Side-chain swaps in a minibinder against an archaeal GxxExxY protein

Target, a GxxExxY protein from Archaea: MWYSFDEIQEKIETVLNQFLTNENELLMIDSNELTISSKFSAYLALEFPEWDVDCEYIRDMTEVKRLKKDGTNVRIIPDIVIHHRLSNDNLMVIEVKKSPPYFLPDQEVKDDLVRLQKMTSDEKYNYHFGLFVLFYIKEKSGKSPILKFFQNSKVF

Starting binder, a helical minibinder of 89 residues: SLSIEEKLSILDDLAQEMQITGDFSLYDEYAKLLEEVEEMAKANEVSEEIKERVRVFRIKLEVLDIAIKNGITEYEELSDLFDEIAAKQ

Computed backbone of the complex, before any changes:
């Protein structure tokens, strides 16, 4: 066990405070999710200097990570991973969202939460932690993001 | 005071946070605001889109009631419960 859940929460809160303080303009102008994720990952890298922080990572050791959904294999591309490349040291997987469209069911949120649950429970991936983070944009950019943490029960 | 659109936007945020986190501490705030919006929608001529949004928020309140009573906190279960209740409409 590299970090306790409390230690992870403190580290993430530190990253969020720094990101929201320094990069609020990205949220105010409704930047695309990749831009937001990329900047957020830069702050994560500062807080996790012993780890590799990668965006849109599709590699897991020697093969492309995949999820089985509806009886078919679907390629997994997590927004951000914190890990040691070319190893099984999978610390944290993160999914980033901007405010969802109102009125319609938010299938993208559901899909992200399912991926996070799978990646933090299936021994093929075995991430110790997961985080869903939803950022507010435009006039709501001052609001604290919605956070949902996942903890791998097989490790803790 | 806040417009109906501004109140609908706040309802979206409150519902979204409760659904994602499974923490229903915002329930009373949500229920109170929904009542206000329903009164405004009755007192004013509102679009069919707004009427449908209000209907959806009322179904979500019913989902929250059942979830609290039964200890349901997971997003997928809340989503399934919503679909079940909405199908009765």
């Amino acid at each position: 066990m590299w970090y306790s859940f409390d230690e992870i929460q403190e580290k993430i809160e530190t990253v969020l405070n720094q990101f929201l303080t320094n990069e609020n303009e990205l949220l105010m102008i409704d930047s695309n999710e990749l831009t937001i994720s990329s900047k957020f990952s830069a702050y994560l890298a500062l807080e996790f200097p012993e780890w590799d922080v990668d965006c849109e990572y599709i590699r897991d050791m020697t093969e492309v990570k995949r999820l089985k959904k509806d009886g078919t294999n679907v390629r997994i591309i997590p927004d951000i991973v914190i890990h040691h490349r070319l190893s099984n040291d999978n610390l944290m997987v993160i999914e980033v969202k901007k405010s969802p469209p109102y009125f319609l069911p938010d299938q993208e949120v559901k899909d992200d939460l399912v991926r996070l649950q799978k990646m933090t429970s299936d021994e093929k991936y075995n991430y110790h932690f997961g985080l869903f983070v939803l950022f507010y944009i435009k006039e709501k950019s001052g609001k604290s993001p919605i956070l949902k943490f996942f903890q791998n029960s097989k490790v803790f | 005071s806040l417009s109906i659109e501004e109140k609908l936007s706040i309802l979206d945020d409150l519902a979204q946070e409760m659904q994602i986190t499974g923490d229903f501490s915002l329930y009373d705030e949500y229920a109170k605001l929904l009542e206000e919006v329903e009164e405004m929608a009755k007192a004013n001529e509102v679009s069919e889109e707004i009427k449908e949004r209000v209907r959806v928020f009322r179904i979500k309140l019913e989902v929250l009631d059942i979830a609290i009573k039964n200890g349901i906190t997971e997003y997928e279960e809340l989503s399934d419960l919503f679909d079940e209740i909405a199908a009765k409409q």

The site combined a hydrophobic strand surface (F132, L134, I146), a helix (V109, K110, L113) and loops carrying Y102, K140 and K143. Every residue numbered 99 or higher here belongs to the target, and the rest to the binder. On binder helix 1, Q16, E17 and I20 lay against the strands, S9 hydrogen-bonded to K140, and D13 formed salt bridges with K140 and K143. Binder D12 and R53 met Y102, while Y75 and E76 on helix 4 rested on the target helix. All structures and effects on binding were computed, not measured. Each trial started from the incumbent, the best design so far.

Scoring of E17A/E74S/D80G placed its predicted binding below that of the starting design. A17 still lay against target I146, while positions 74 and 80 lost glancing contacts with K148 and K110. Removing three acids near a lysine-rich site may have weakened electrostatic attraction.

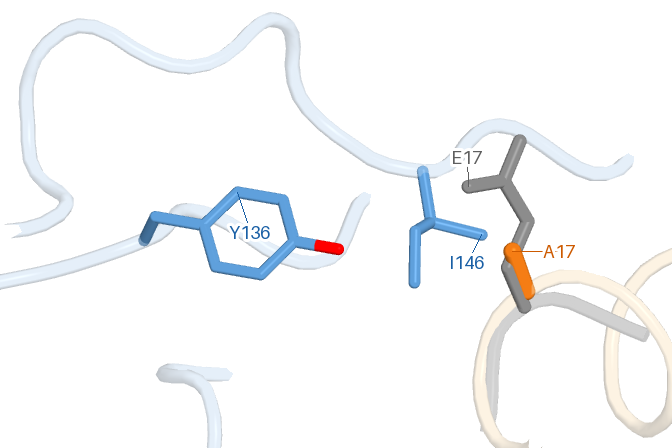
E17A beside target Y136 and I146, with the old side chain gray, the new one orange and target residues blue. The close-ups each come from a single predicted structure, whose polar contacts are dashed; the discussion ignores those that don't recur across predictions.

Next to the incumbent, the E49S variant was predicted to bind about equally well. E49, on helix 3, had only grazed target Y102, and serine made no lasting contact, so there was probably little to lose. The swap was not kept.

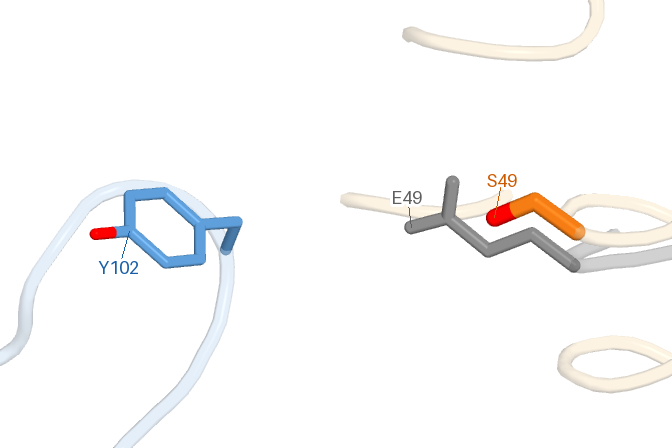
E49S with target Y102.

The binder was next modified by Q16F, and its predicted affinity fell sharply. Q16 had rested against target L134 and I146, but the variant could not be placed reliably on the target. Although those neighbors are hydrophobic, a rigid aromatic ring may have been too bulky for the space.

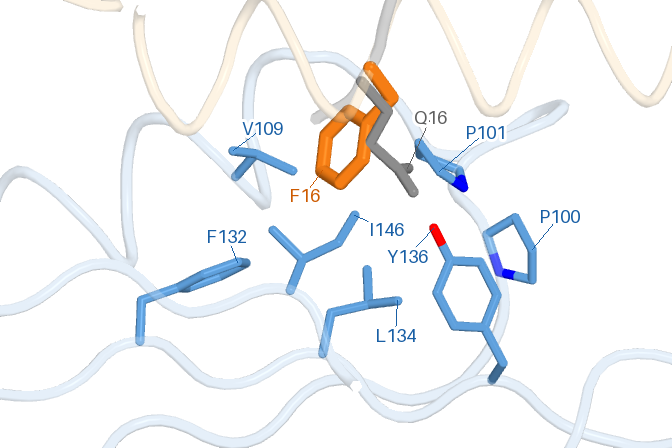
Q16F among target residues including P100, L134 and I146.

The modelled interaction between the target and the D12P/Q16H/Y75V variant suffered. P12 only brushed target Y102, H16 left the strands for P100 and L104, and V75 no longer reached V109. Binder S79 gained contact with K110, but S9 lost a hydrogen bond to K140. Proline, which lacks a backbone amide hydrogen, may also have disturbed helix 1.

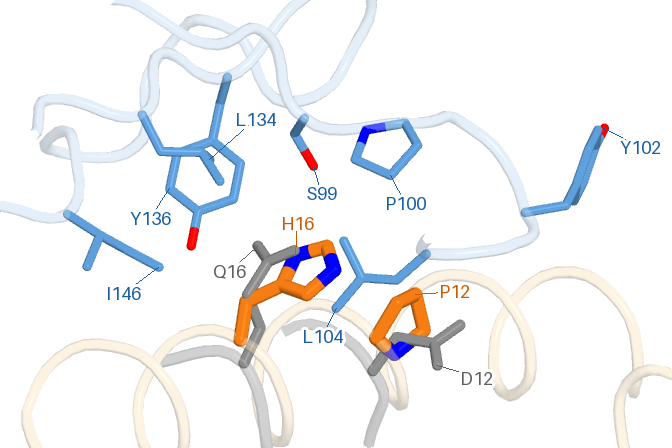
Q16H and D12P near target P100, Y102, L104, L134 and I146.

For the binder carrying D13E/Q16Y/E17T, association was predicted to be less favorable than for the incumbent. E13 kept both salt bridges but no longer nestled against target K140, and S9 lost its backbone hydrogen bond there. Y16 exchanged I146 for P100, and T17 only skimmed I146, suggesting a looser hold on the strands.

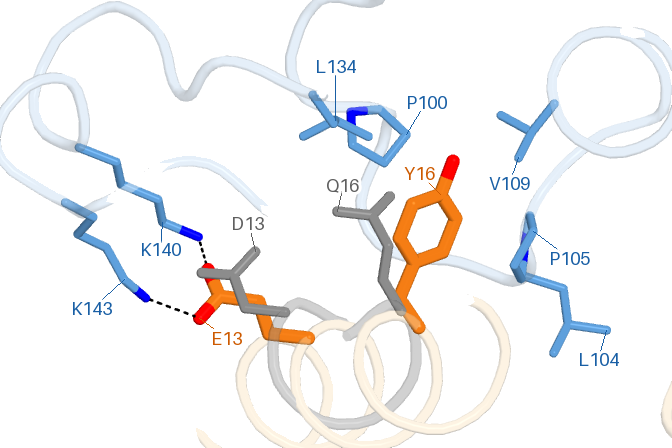
Q16Y and D13E with target P100, L134, K140 and K143.

The binder was changed by D13N/E74Y/Y75F, and predicted binding was impaired. Neutral N13 gave up the salt bridges to target K140 and K143, Y74 found no stable partner, and F75 retained only L113. A new salt bridge from binder K60 to target D106 apparently did not make up the difference.

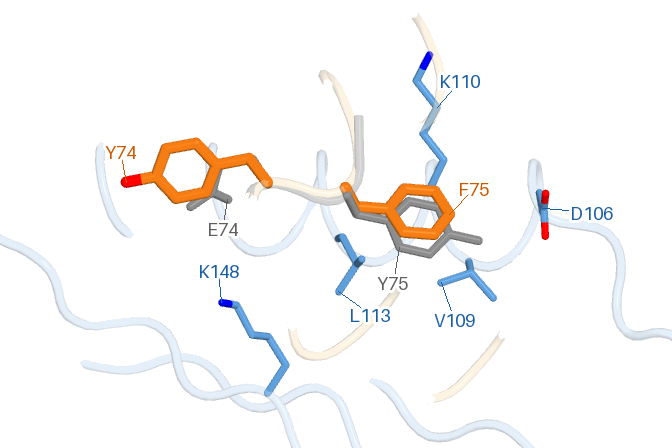
Y75F and E74Y with target D106, V109, K110, L113 and K148.

Scoring of Q16Y/Y75K/D80N put its predicted binding far below the incumbent's. No dependable bound arrangement emerged, so new contacts could not be read. A ring at position 16 and a charge where Y75 had covered target V109 and L113 were both plausible causes.

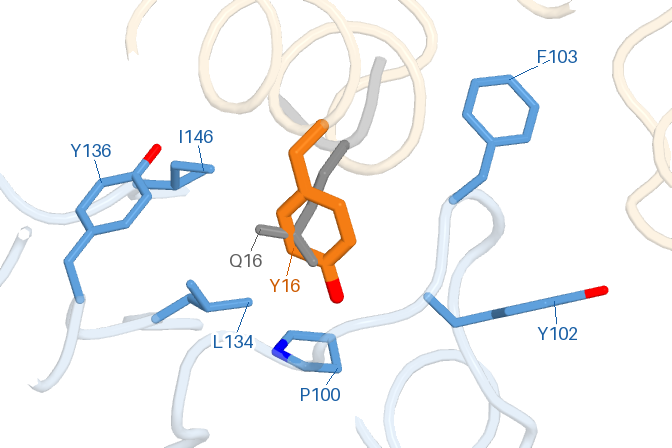
Q16Y near target P100, F103, L134 and I146.

Compared with the incumbent, the E17R/E76V/S79E variant was expected to bind about as well. R17 stayed on target I146 and added a hydrogen bond to the S144 backbone. E79 formed a salt bridge with K110 but sat near the like charge of D106, V76 loosened from K110, and S9 lost its backbone bond to K140. Gains and losses seemed to cancel, and the incumbent stayed.

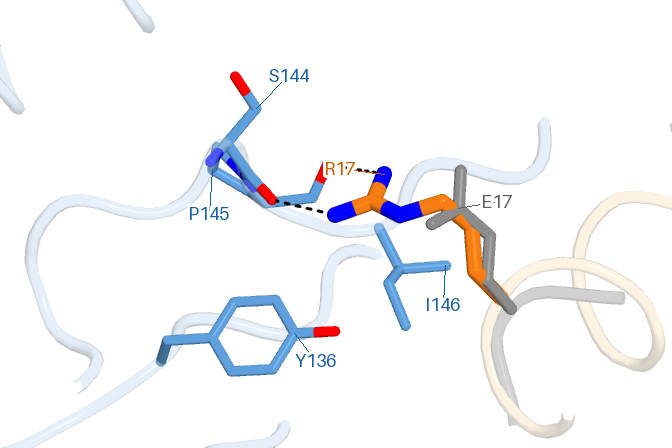
E17R with target Y136, S144, P145 and I146.

With D13Q/E52I/Y75N, the binder's computed affinity dropped steeply, and the complex was too uncertain to interpret. E52 had made no lasting contact, so the likelier costs were the charge that D13 had offered target K140 and K143 and the ring that Y75 had laid on the target helix.

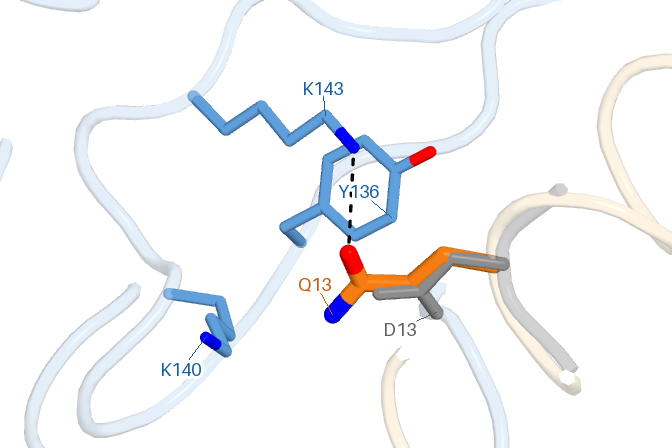
D13Q with target Y136, K140 and K143.

The predicted interaction between the target and the I20L/E52F/R53M variant suffered greatly. I20 had fitted against target V109, F132 and I146, and R53 against Y102, but the variant found no convincing placement. Leucine branches differently from isoleucine and may have fitted poorly, though the trial could not separate the swaps.

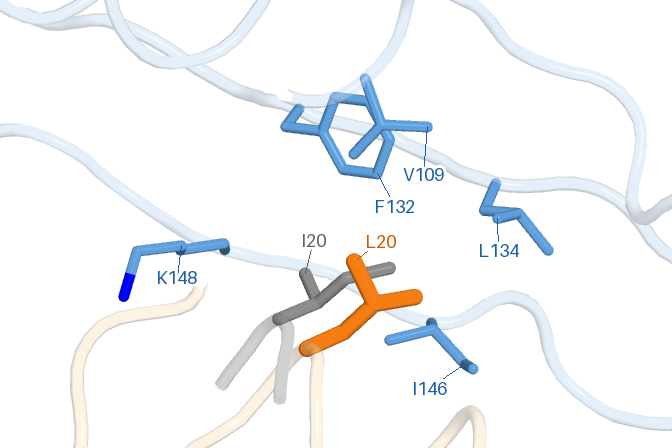
I20L among target V109, F132, L134, I146 and K148.

For the binder carrying Q16E/F57H/S79M, modelled association was favored over the incumbent's. S79 had only grazed target K110, whereas M79 lay against P105, Q107 and K110, its long, flexible side chain plausibly filling space that serine could not. E16 remained on I146, and H57 had no steady partner. Binder V56 also met L104, and K60 and Y75 hydrogen-bonded to the backbones of F103 and D106, respectively. No swap could be credited alone, and all three passed into the new incumbent.

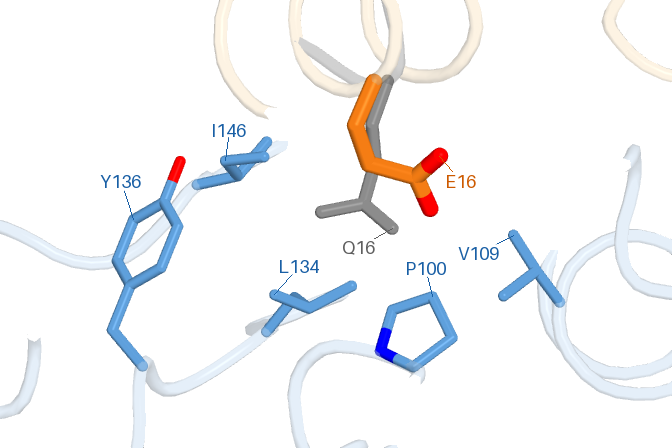
Q16E with target P100, V109, L134, Y136 and I146.

This design was changed by T21N/E52T/Y75W, and a large impairment of predicted binding followed. The binder shifted on the target. W75 lay on L113 and V114, without tyrosine's hydrogen bond to D106, and the contacts of E16 with I146 and V56 with F103 and L104 disappeared. N21 did hydrogen-bond to the L147 backbone, but that bond or the larger ring may have pulled the helices out of register.

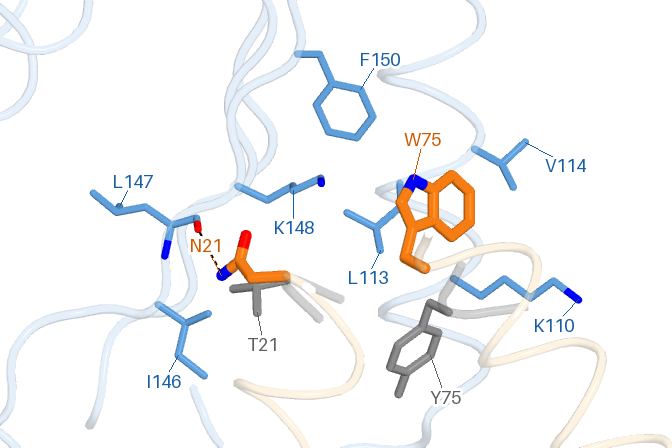
Y75W and T21N near target K110, L113, V114 and L147.

Scoring of K60F placed its predicted binding far above the incumbent's. On helix 3, K60 had hydrogen-bonded to the backbone of target F103, and F60 instead packed against that residue. Binder A15 also met F103, while D12 bonded to its backbone and settled against Y102, although I20 lost V109. Enclosing the aromatic loop residue between helices 1 and 3 was probably worth more than the lysine's polar contact. This variant became the incumbent.

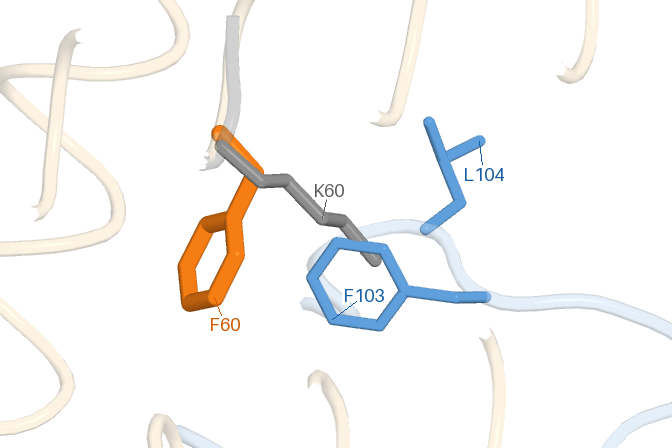
K60F with target F103 and L104.

Next to that incumbent, the I20Y variant was predicted to bind far worse. Tyrosine kept target I146 but exchanged F132 for L134, while binder E16 lost P100 and L134, and D13 lost Y136. The larger ring seemed to unseat its neighbors on helix 1, and a new salt bridge from D80 to K110 did not compensate.

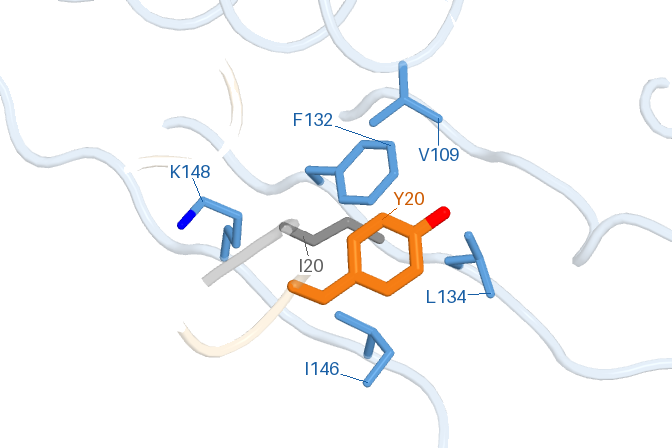
I20Y among target V109, F132, L134, I146 and K148.

The binder was modified by Q19V/Y75D/M79V, and its expected affinity fell a long way. V19 kept target P105 but lost F103, D75 held only L113, and V79 scarcely reached the surface that methionine had covered. D12 also let go of Y102 and the F103 backbone. The shorter side chains probably left too much of the loop and helix uncovered.

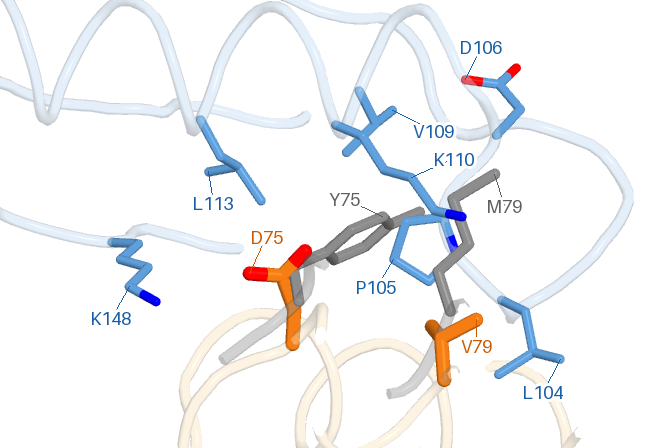
Y75D and M79V near target P105, D106, V109, K110 and L113.

The computed interaction between the target and the E16D variant was essentially unaffected. E16 had lain against target P100, F103, L134 and I146, whereas the shorter aspartate made only faint contacts, and Q19 lost F103. The contacts did not explain this tolerance, and E16 was retained.

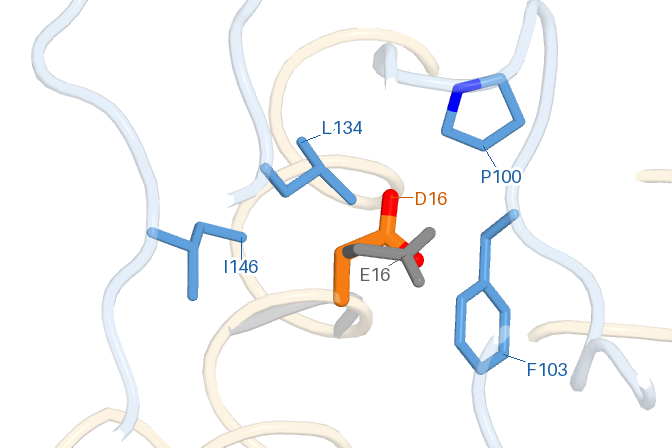
E16D with target P100, F103, L134 and I146.

For the binder carrying A15Y, predicted association was strongly disfavored relative to the incumbent. Tyrosine still touched target F103, but D12 lost its bond to that residue's backbone, S9 its backbone bond to K140, and E16 its contact with P100. Despite new contacts from E16 to S99 and F60 to P105, the added bulk probably kept the loop from seating as it had beside alanine.

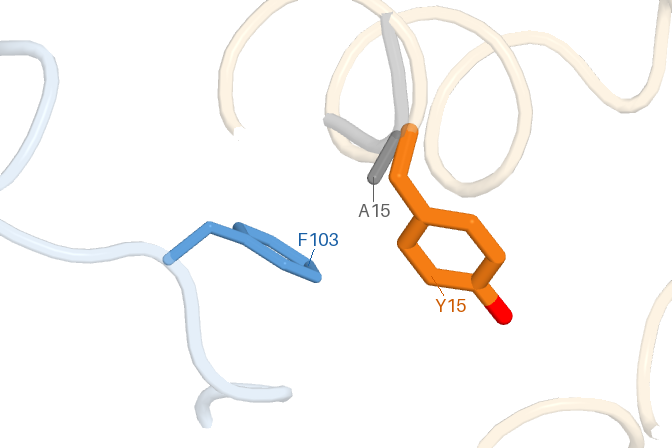
A15Y with target F103.

The best design overall carried Q16E/F57H/K60F/S79M. It had a confidently modelled interface and was predicted to bind far better than the start.

Final sequence: SLSIEEKLSILDDLAEEMQITGDFSLYDEYAKLLEEVEEMAKANEVSEEIKERVRVHRIFLEVLDIAIKNGITEYEELMDLFDEIAAKQ

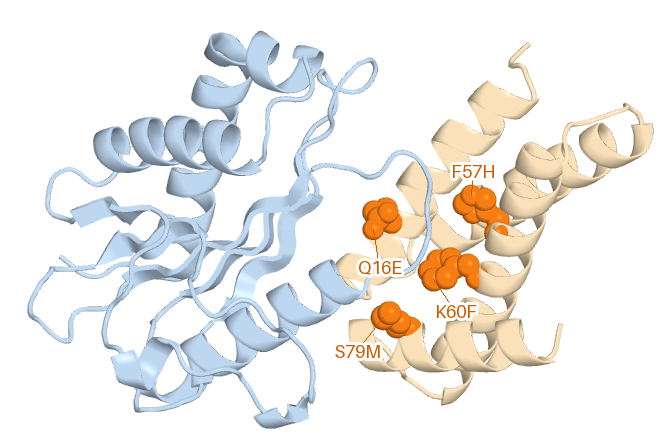
The final complex, with the target pale blue, the binder pale orange and side chains that differ from the start as orange spheres.

The predictions favored a binder that enclosed target F103, with an aromatic F60 and a small A15, supported by D12, E16, Q19, V56 and H57. On the strands they favored aliphatic I20 against F132 and I146, and a modest polar or acidic side chain at position 16. They also favored an acid at position 13 facing K140 and K143, a tyrosine at 75 that both covered the target helix and bonded to the D106 backbone, and a long methionine at 79 reaching P105 and K110, although these three preferences rested on combined swaps. The changes to avoid were rings at positions 15, 16 and 20 and, less certainly, any replacement of D13 or Y75, since every variant with such a swap was predicted to bind worse.